The target was methionine aminopeptidase from Saccharolobus solfataricus.

Target sequence: MTEDELNKLLLAGKIAAKARDEVSLDVKASAKVLDICEEVESIIIENKAFPSFPCNISINSEAAHYSPTINDEKRIPEGAVVKLDLGAHIDGFISDTAITISLDSRYQRLLDASKTALEAAITNFKAGLSIGEIGRVIEKVIRAQGYKPIRNLGGHLIRRYELHAGVFIPNVYERGLGVIQSDSVYAIEPFATDGGGEVVEGKSITIYSLKNPNIKGLSSRENELIDFIYTRFNYLPFSERWLKEFSTNVDELRNNIKNLVKKGALRGYPILIEIKKGVVSQFEHTVIVKGDSIIVSTKSL

Starting nanobody, numbered sequentially along the chain: QVQLVESGGGVVQPGRSLRLSCAASGFTFSYYDMGWYRQAPGKQRELVASISSSGDSTNYADSVKGRFTISRDNSKNTMYLQMNSLKPEDTAVYYCAAGRYYEWGLSYDYWGQGTQVTVSS

Backbone model:
Amino acid sequence: MTEDELNKLLLAGKIAAKARDEVSLDVKASAKVLDICEEVESIIIENKAFPSFPCNISINSEAAHYSPTINDEKRIPEGAVVKLDLGAHIDGFISDTAITISLDSRYQRLLDASKTALEAAITNFKAGLSIGEIGRVIEKVIRAQGYKPIRNLGGHLIRRYELHAGVFIPNVYERGLGVIQSDSVYAIEPFATDGGGEVVEGKSITIYSLKNPNIKGLSSRENELIDFIYTRFNYLPFSERWLKEFSTNVDELRNNIKNLVKKGALRGYPILIEIKKGVVSQFEHTVIVKGDSIIVSTKSL
Amino acid sequence: QVQLVESGGGVVQPGRSLRLSCAASGFTFSYYDMGWYRQAPGKQRELVASISSSGDSTNYADSVKGRFTISRDNSKNTMYLQMNSLKPEDTAVYYCAAGRYYEWGLSYDYWGQGTQVTVSS
């Protein structure tokens, strides 16, 4: 990892932390989810970075993968438990972070469970440690508070322009996952729930990424959309909200996206929902492993 | 060492049944979502059925709904596919796969070698 690469990772982390901390103050009952996520993305862009993925705003039993749609009218309910998940990149050097805000004080222990698990995971995070031992730390903290970790969702290795570079950071103890590598970047994201401890796919799809730009038999318009996506986002996830420059006809745009997913050019990311409809809390930081030390790039200033 | 080993394939007549098994080892089976994929000659590999890590949620391709049943036994580290009312169109190599959700989707990290199912007169 060069000094220039490290500086871009650190700056992307500071920008994501700024967006997270400022916008979380606006998470209130009756606030539009669209306004919240556009504010996150605007702060990132105003600070000369790009969103590494669409702002996620997941409510109650929704664990992940909801981003507002064009003209989205969804509002935060009274007493909601809200996960705000966001990221920034500079030249493909990525930060990824999340916070949970509860509008219902009864859920404070649930939030504390995932937050304390993240702090404990970071305290133990070092090159050469078994990745499964991080899962043990997270699991122990969450279960000690009377909650369950989500076992089929977790953190991940990050590489340049790769949010998800193939290494899983579990929320439960697991053997055989290898060891934490020096000169590497990881997202650590404990999920705690009062439900069953597992996510399943819901029906809503609001986030997409390029899967195969070389699919044959596409219309001229469909190929233009693929080229637009590749030029602007590479293989990083995107929202339909970021495609308004390509087409002002929302119904046409949505049909093009749907067809491209069906034909295999794009991948869709269904909303993830806790299997028993339990409430989910998530906290997430990006950590950089350099030599024998770690740097939390998304830590509050 | 992770292994997924399919068994139970064979040649059967249309309308008959087969039960496939996938024996898993080398990882904590109960933490993984599991799936059955199939690939017919000259075609793309397609999802047939999937099952959540607890077994409480299942999903099926439209072409097999009502005929196939996916299940798992976490105490035996085994996934099953009960295939009823088999049709010639079901002829394919069947693969088991194990995965979990990274932040950006379900990723099947482990795959078996496959078992042949042939449905013909």

Nothing was measured in the laboratory; all structures and effects on binding were computed.

## Trial 1: Tyr31Phe/Asp56Gly

Binder Tyr31, in CDR1, lay against target Arg151, Val172 and Glu174 and hydrogen-bonded to the Tyr173 backbone, while Asp56, in CDR2, formed a salt bridge with target Lys276. In the Tyr31Phe/Asp56Gly variant, predicted recognition roughly equalled that of the starting design, which remained the current lead. Phe31 preserved the packing, and the two lost polar interactions appeared dispensable.

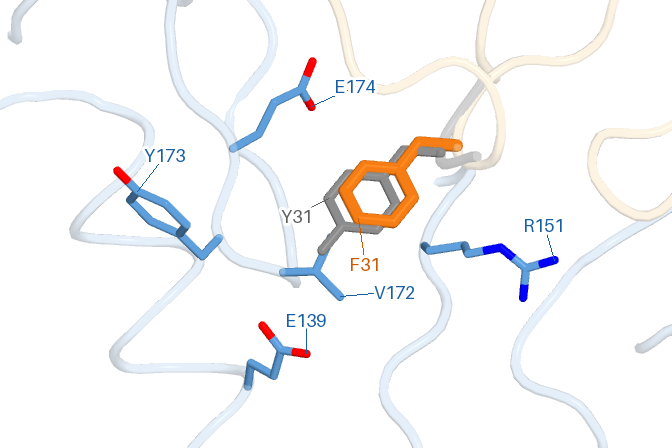
Tyr31Phe near target Arg151, Val172, Tyr173 and Glu174, with the old side chain gray, the new one orange and target residues blue. Dashes in these pictures mark polar contacts in a single prediction; the text follows the consensus of the predictions, so the two can differ.

## Trial 2: Asp56Gly/Ser57Thr

Next to the salt-bridging Asp56, binder Ser57 grazed target Val200 and Ile275. Introducing Asp56Gly/Ser57Thr lowered predicted affinity, and the pair was dropped. Gly56 made no lasting contact, while Thr57 rested against target Val200. A β-branched residue may suit this loop poorly, although the contacts did not explain the loss.

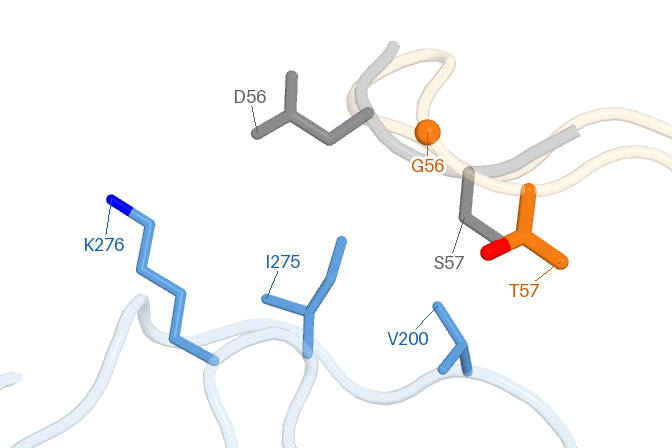
Asp56Gly/Ser57Thr with target Val200, Ile275 and Lys276.

## Trial 3: Asp33Asn/Asp56Gly

CDR1 Asp33 hydrogen-bonded to target Asn152 and sat near the similarly charged Glu198. Compared with the current lead, Asp33Asn/Asp56Gly produced about equivalent modelled binding and was not retained. The neutral amide kept the hydrogen bond, and relieving the repulsion brought no evident benefit.

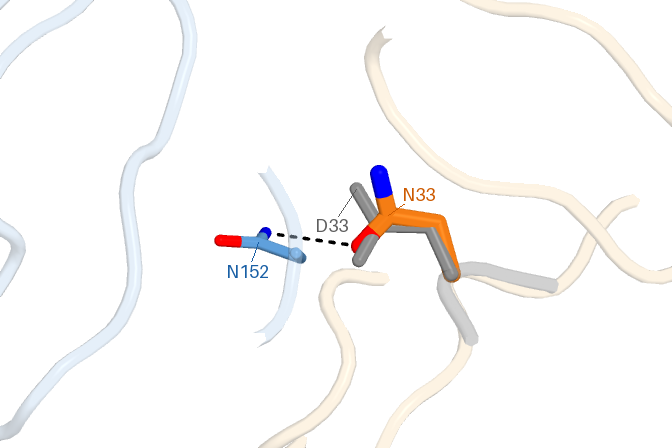
Asp33Asn beside target Asn152.

## Trial 4: Asp56Gly/Glu103Met

CDR3 Glu103 hydrogen-bonded to target His156 and, through its backbone, His65, but faced the acidic cluster of Asp85, Asp96, Glu189 and Glu284. In the Asp56Gly/Glu103Met variant, predicted recognition was essentially unchanged, and the current lead stood. Met103 lay against target His65, Asp85 and His164, with backbone hydrogen bonds to both histidines. Removing the negative charge was apparently insufficient here.

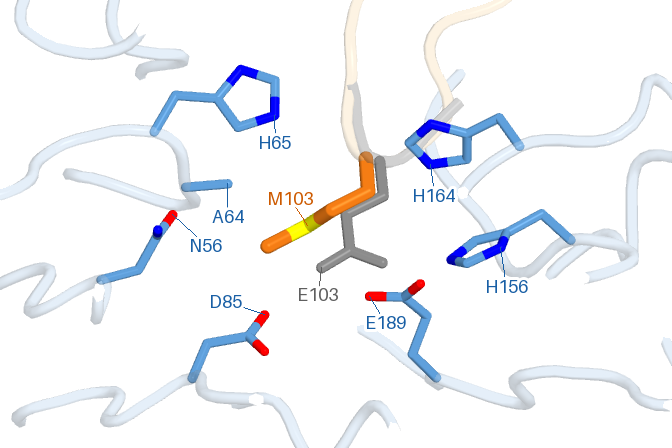
Glu103Met among target His65, Asp85, His156 and His164.

## Trial 5: Asp56Gly/Tyr108Phe

Unlike binder Asp56, CDR3 Tyr108 had no stable partner on the target. Introducing Asp56Gly/Tyr108Phe left predicted affinity about level, and neither change was kept. Gly56 brushed target Ile275, and Phe108 remained unengaged, which probably made its missing hydroxyl unimportant.

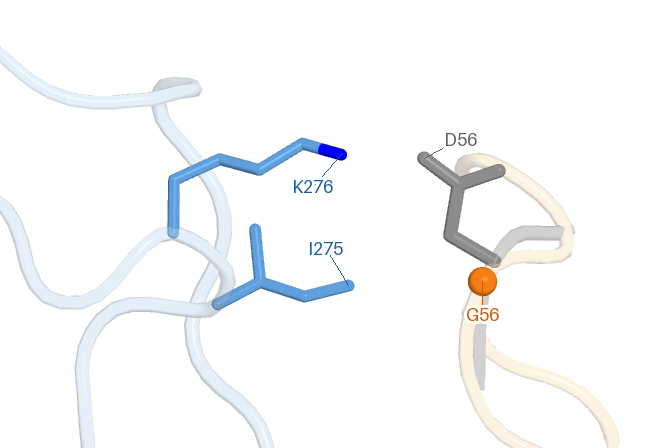
Asp56Gly with target Ile275 and Lys276.

## Trial 6: Ser30Thr/Asp56Gly

The backbone of CDR1 Ser30 hydrogen-bonded to target Arg151, and binder Asp56 still paired with target Lys276. Ser30Thr/Asp56Gly produced slightly tighter computed binding and became the current lead. Thr30 kept the backbone bond, while Gly56 gave up the salt bridge and only skimmed target Ile275. These contacts did not account for the small gain.

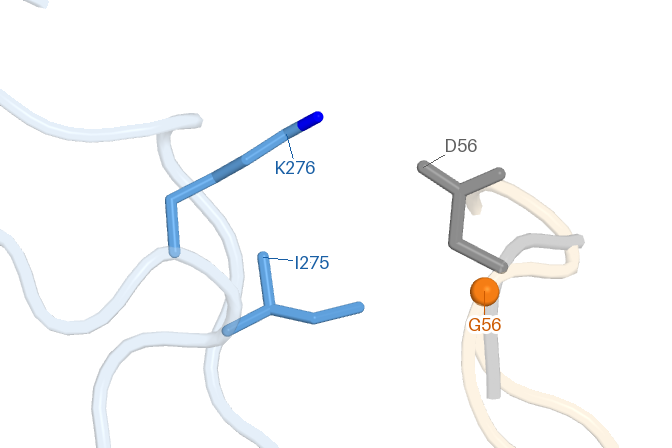
Asp56Gly beside target Ile275 and Lys276.

## Trial 7: Thr30Ser/Ser57Arg

Binder Thr30 held the backbone bond to target Arg151, and Ser57 now rested on target Val200. In the Thr30Ser/Ser57Arg variant, predicted recognition improved slightly, and both changes were carried forward. Both contacts persisted, and binder Arg100 gained a hydrogen bond to the target Arg151 backbone, suggesting an indirect benefit.

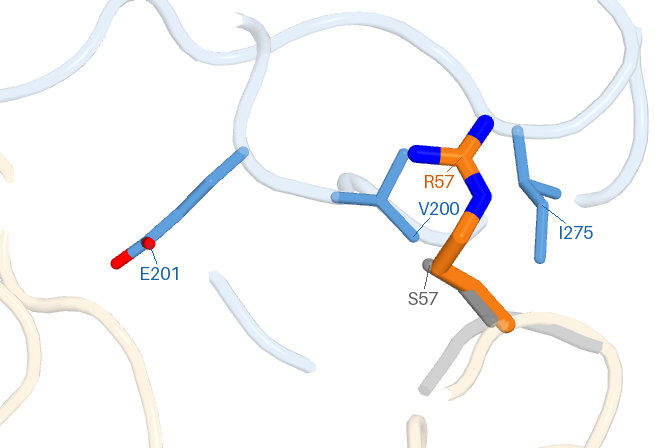
Ser57Arg with target Val200, Glu201 and Ile275.

## Trial 8: Arg57Ser/Tyr102Phe

Binder Arg57 touched target Val200, while CDR3 Tyr102 lay against target His164, Val167 and Phe168. Introducing Arg57Ser/Tyr102Phe lowered predicted affinity, so the current lead was kept. Ser57 still met Val200, and Phe102 contacted target His156, His164 and Phe168. Binder Arg100 and Glu103 lost hydrogen bonds to the target backbone at Arg151 and Gly154, respectively, which may have loosened CDR3.

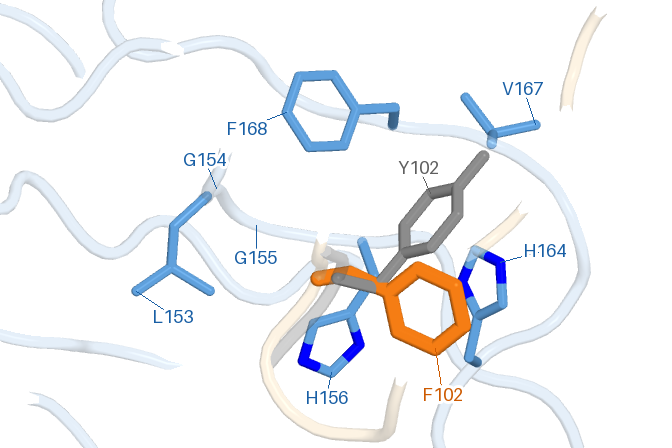
Tyr102Phe among target His156, His164, Val167 and Phe168.

## Trial 9: Arg57Ser/Leu106Val

The backbone of CDR3 Leu106 hydrogen-bonded to target Arg267. Compared with the current lead, Arg57Ser/Leu106Val produced far looser modelled binding and was discarded. Val106 had no persistent contact, Ser57 only grazed the target, and binder Arg100 and Glu103 lost the same bonds as in trial 8. Branching close to the backbone may have disturbed CDR3, although the valine was not tested alone.

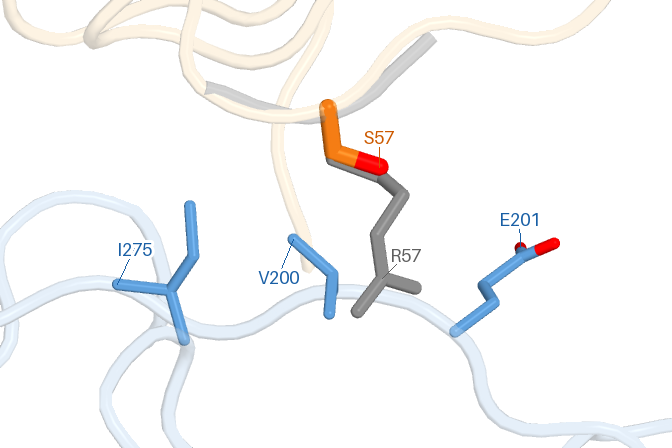
Arg57Ser with target Val200, Glu201 and Ile275.

## Trial 10: Arg57Ser/Tyr110Val

CDR3 Tyr110 made no regular contact, whereas binder Arg57 lay on target Val200. In the Arg57Ser/Tyr110Val variant, predicted recognition was poorer, and the current lead stood. Ser57 kept its contact and Val110 gained none, but binder Arg100, Glu103 and Trp104 lost interactions with target Arg151, His156 and Tyr269, respectively. The reversion to Ser57, shared with the preceding two trials, may have contributed.

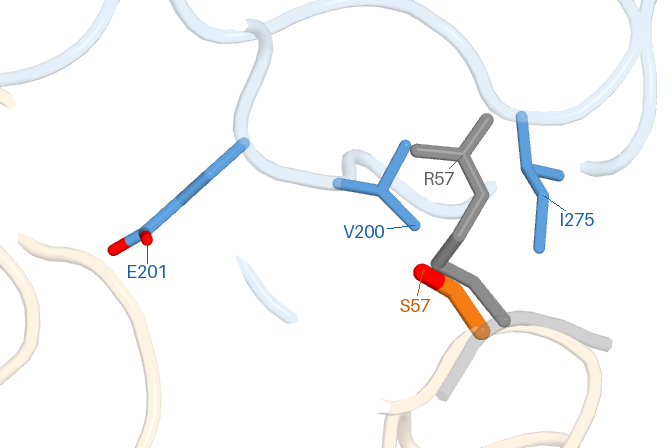
Arg57Ser near target Val200, Glu201 and Ile275.

## Trial 11: Arg57Ser/Glu103Lys/Trp104Phe

Binder Arg57 touched target Val200, Glu103 faced the acidic cluster, and CDR3 Trp104 occupied a pocket lined by target Phe53, His65, Leu163, His164, Ile207, Pro237 and Tyr269. Introducing Arg57Ser/Glu103Lys/Trp104Phe raised predicted affinity, and this variant became the current lead.

Lys103 formed salt bridges with target Asp85, Asp96, Glu189 and Glu284 and lay along His156 and Leu163. Phe104 occupied the same largely hydrophobic pocket, exchanging target His164 for Asn56, while Ser57 stayed on Val200. Complementary charge, a better fit of the smaller ring, or both could explain the gain, since the changes were not separated.

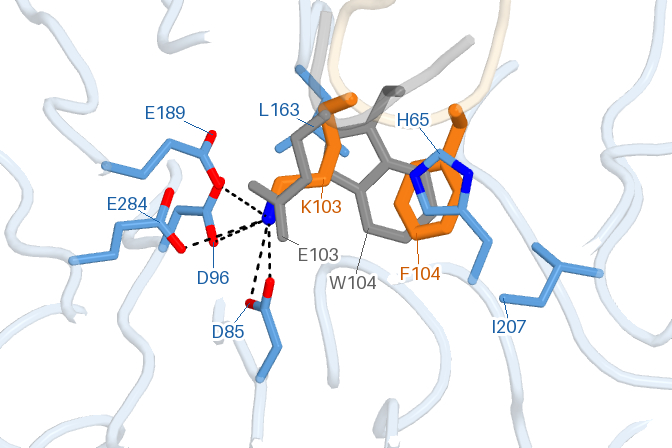
Glu103Lys/Trp104Phe with target His65, Asp85, Asp96, Glu189, Ile207 and Glu284.

## Trial 12: Ser30Asn/Lys103Glu/Phe104Trp

Binder Ser30 bonded to target Arg151, while Lys103 engaged the acidic cluster and Phe104 the pocket. Compared with the current lead, Ser30Asn/Lys103Glu/Phe104Trp produced looser computed binding and was dropped. Asn30 preserved the backbone bond and Trp104 stayed in the pocket, but Glu103 again faced like charges. The restored CDR3 pair was the likelier cause.

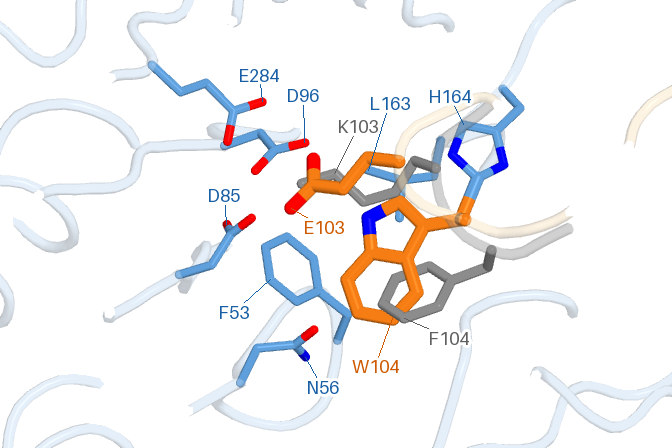
Lys103Glu/Phe104Trp with target Phe53, Asp85, Asp96, Leu163 and Glu284.

## Trial 13: Lys103Glu/Phe104Trp/Leu106Pro

With Lys103 at the cluster and Phe104 in the pocket, binder Leu106 no longer had a stable partner. In the Lys103Glu/Phe104Trp/Leu106Pro variant, predicted recognition was poorer, leaving the current lead in place. The salt bridges vanished, Pro106 only brushed target His164 and Arg267, and binder Tyr101 lost contact with target Leu153. This again implicated the restored pair, without excluding an effect of proline.

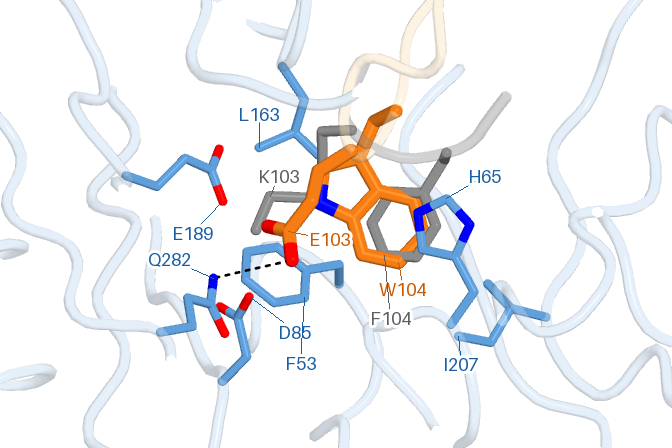
Lys103Glu/Phe104Trp with target Phe53, His65, Asp85, Glu189 and Ile207.

## Trial 14: Ser107Phe

CDR3 Ser107 made only glancing contact with target His164. Introducing Ser107Phe raised predicted affinity, and the change was carried forward. Phe107 settled against His164, probably because its broad aromatic face could cover an imidazole ring that serine scarcely reached. Here the gain could be assigned to a single change.

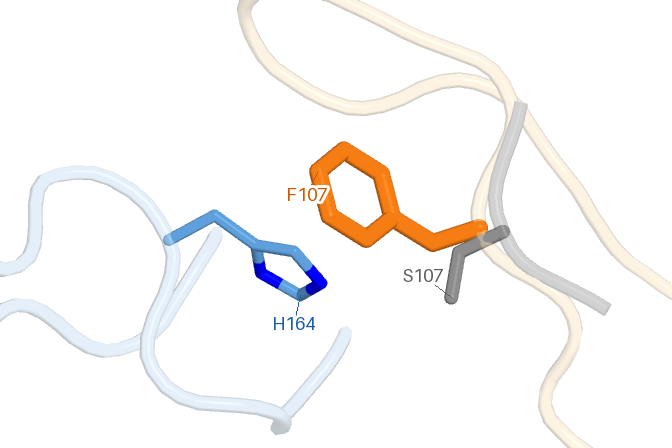
Ser107Phe beside target His164.

## Trial 15: Lys103Glu/Phe104Trp/Phe107Gln

Binder Lys103, Phe104 and Phe107 engaged the target's acidic cluster, pocket and His164, respectively. Compared with the current lead, Lys103Glu/Phe104Trp/Phe107Gln produced much looser modelled binding and was discarded. Trp104 remained in the pocket and Gln107 still touched His164, but Glu103 replaced attraction with repulsion. Losing the aromatic ring at 107 plausibly compounded the cost of reverting 103 and 104.

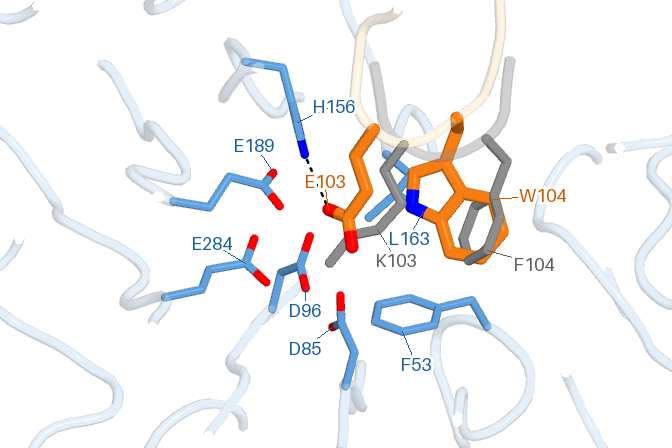
Lys103Glu/Phe104Trp with target Phe53, Asp85, Asp96, Glu189 and Glu284.

## Trial 16: Tyr102His/Lys103Gly

Binder Tyr102 lay against target His156, His164, Val167 and Phe168, and Lys103 bridged the acidic cluster. In the Tyr102His/Lys103Gly variant, predicted recognition roughly equalled that of the current lead, which was retained. His102 contacted target Gly166 and Phe168. The salt bridges were gone, but the backbone of binder residues 102 to 104 gained hydrogen bonds to target His65, Gly154 and His164. Glycine's flexibility may have permitted this compensation, so lysine did not appear indispensable.

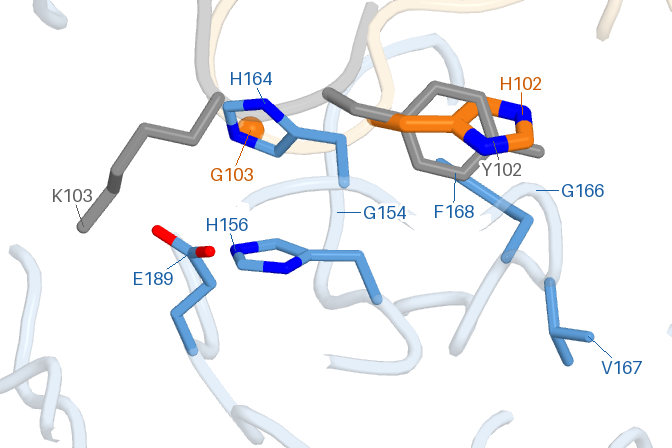
Tyr102His/Lys103Gly with target Gly154, His164, Gly166, Phe168 and Glu189.

## The resulting design and the target's preferences

The best design, from trial 14, carried Asp56Gly/Glu103Lys/Trp104Phe/Ser107Phe and was predicted to bind far better than the starting nanobody, with a confidently modelled interface.

Final sequence: QVQLVESGGGVVQPGRSLRLSCAASGFTFSYYDMGWYRQAPGKQRELVASISSSGGSTNYADSVKGRFTISRDNSKNTMYLQMNSLKPEDTAVYYCAAGRYYKFGLFYDYWGQGTQVTVSS

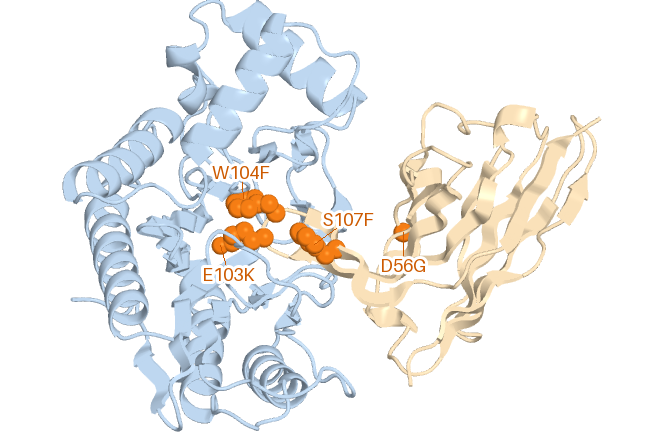
The final complex, with the target pale blue, the binder pale orange and side chains differing from the start as orange spheres.

CDR3 carried most of the modelled interface. The predictions favored lysine at binder position 103, facing the acidic cluster, together with phenylalanine at 104 in the hydrophobic pocket, and an aromatic ring at 107 against target His164. Position 102 presented a ring to target Phe168. Binder Arg100 paired with target Glu174, and Tyr101 bonded to target Asn152, Gly154 and Glu201, though neither was varied. Polar residues in CDR1 and CDR2 added hydrogen bonds to target Arg151, Asn152, Glu174 and Glu198, whereas the salt bridge from binder position 56 was dispensable.

The predictions most consistently disfavored restoring Glu103 with Trp104. Variants containing Thr57, Phe102, Val110 and especially Val106 also fared worse, but each carried a second change, making the case against those individual residues less certain.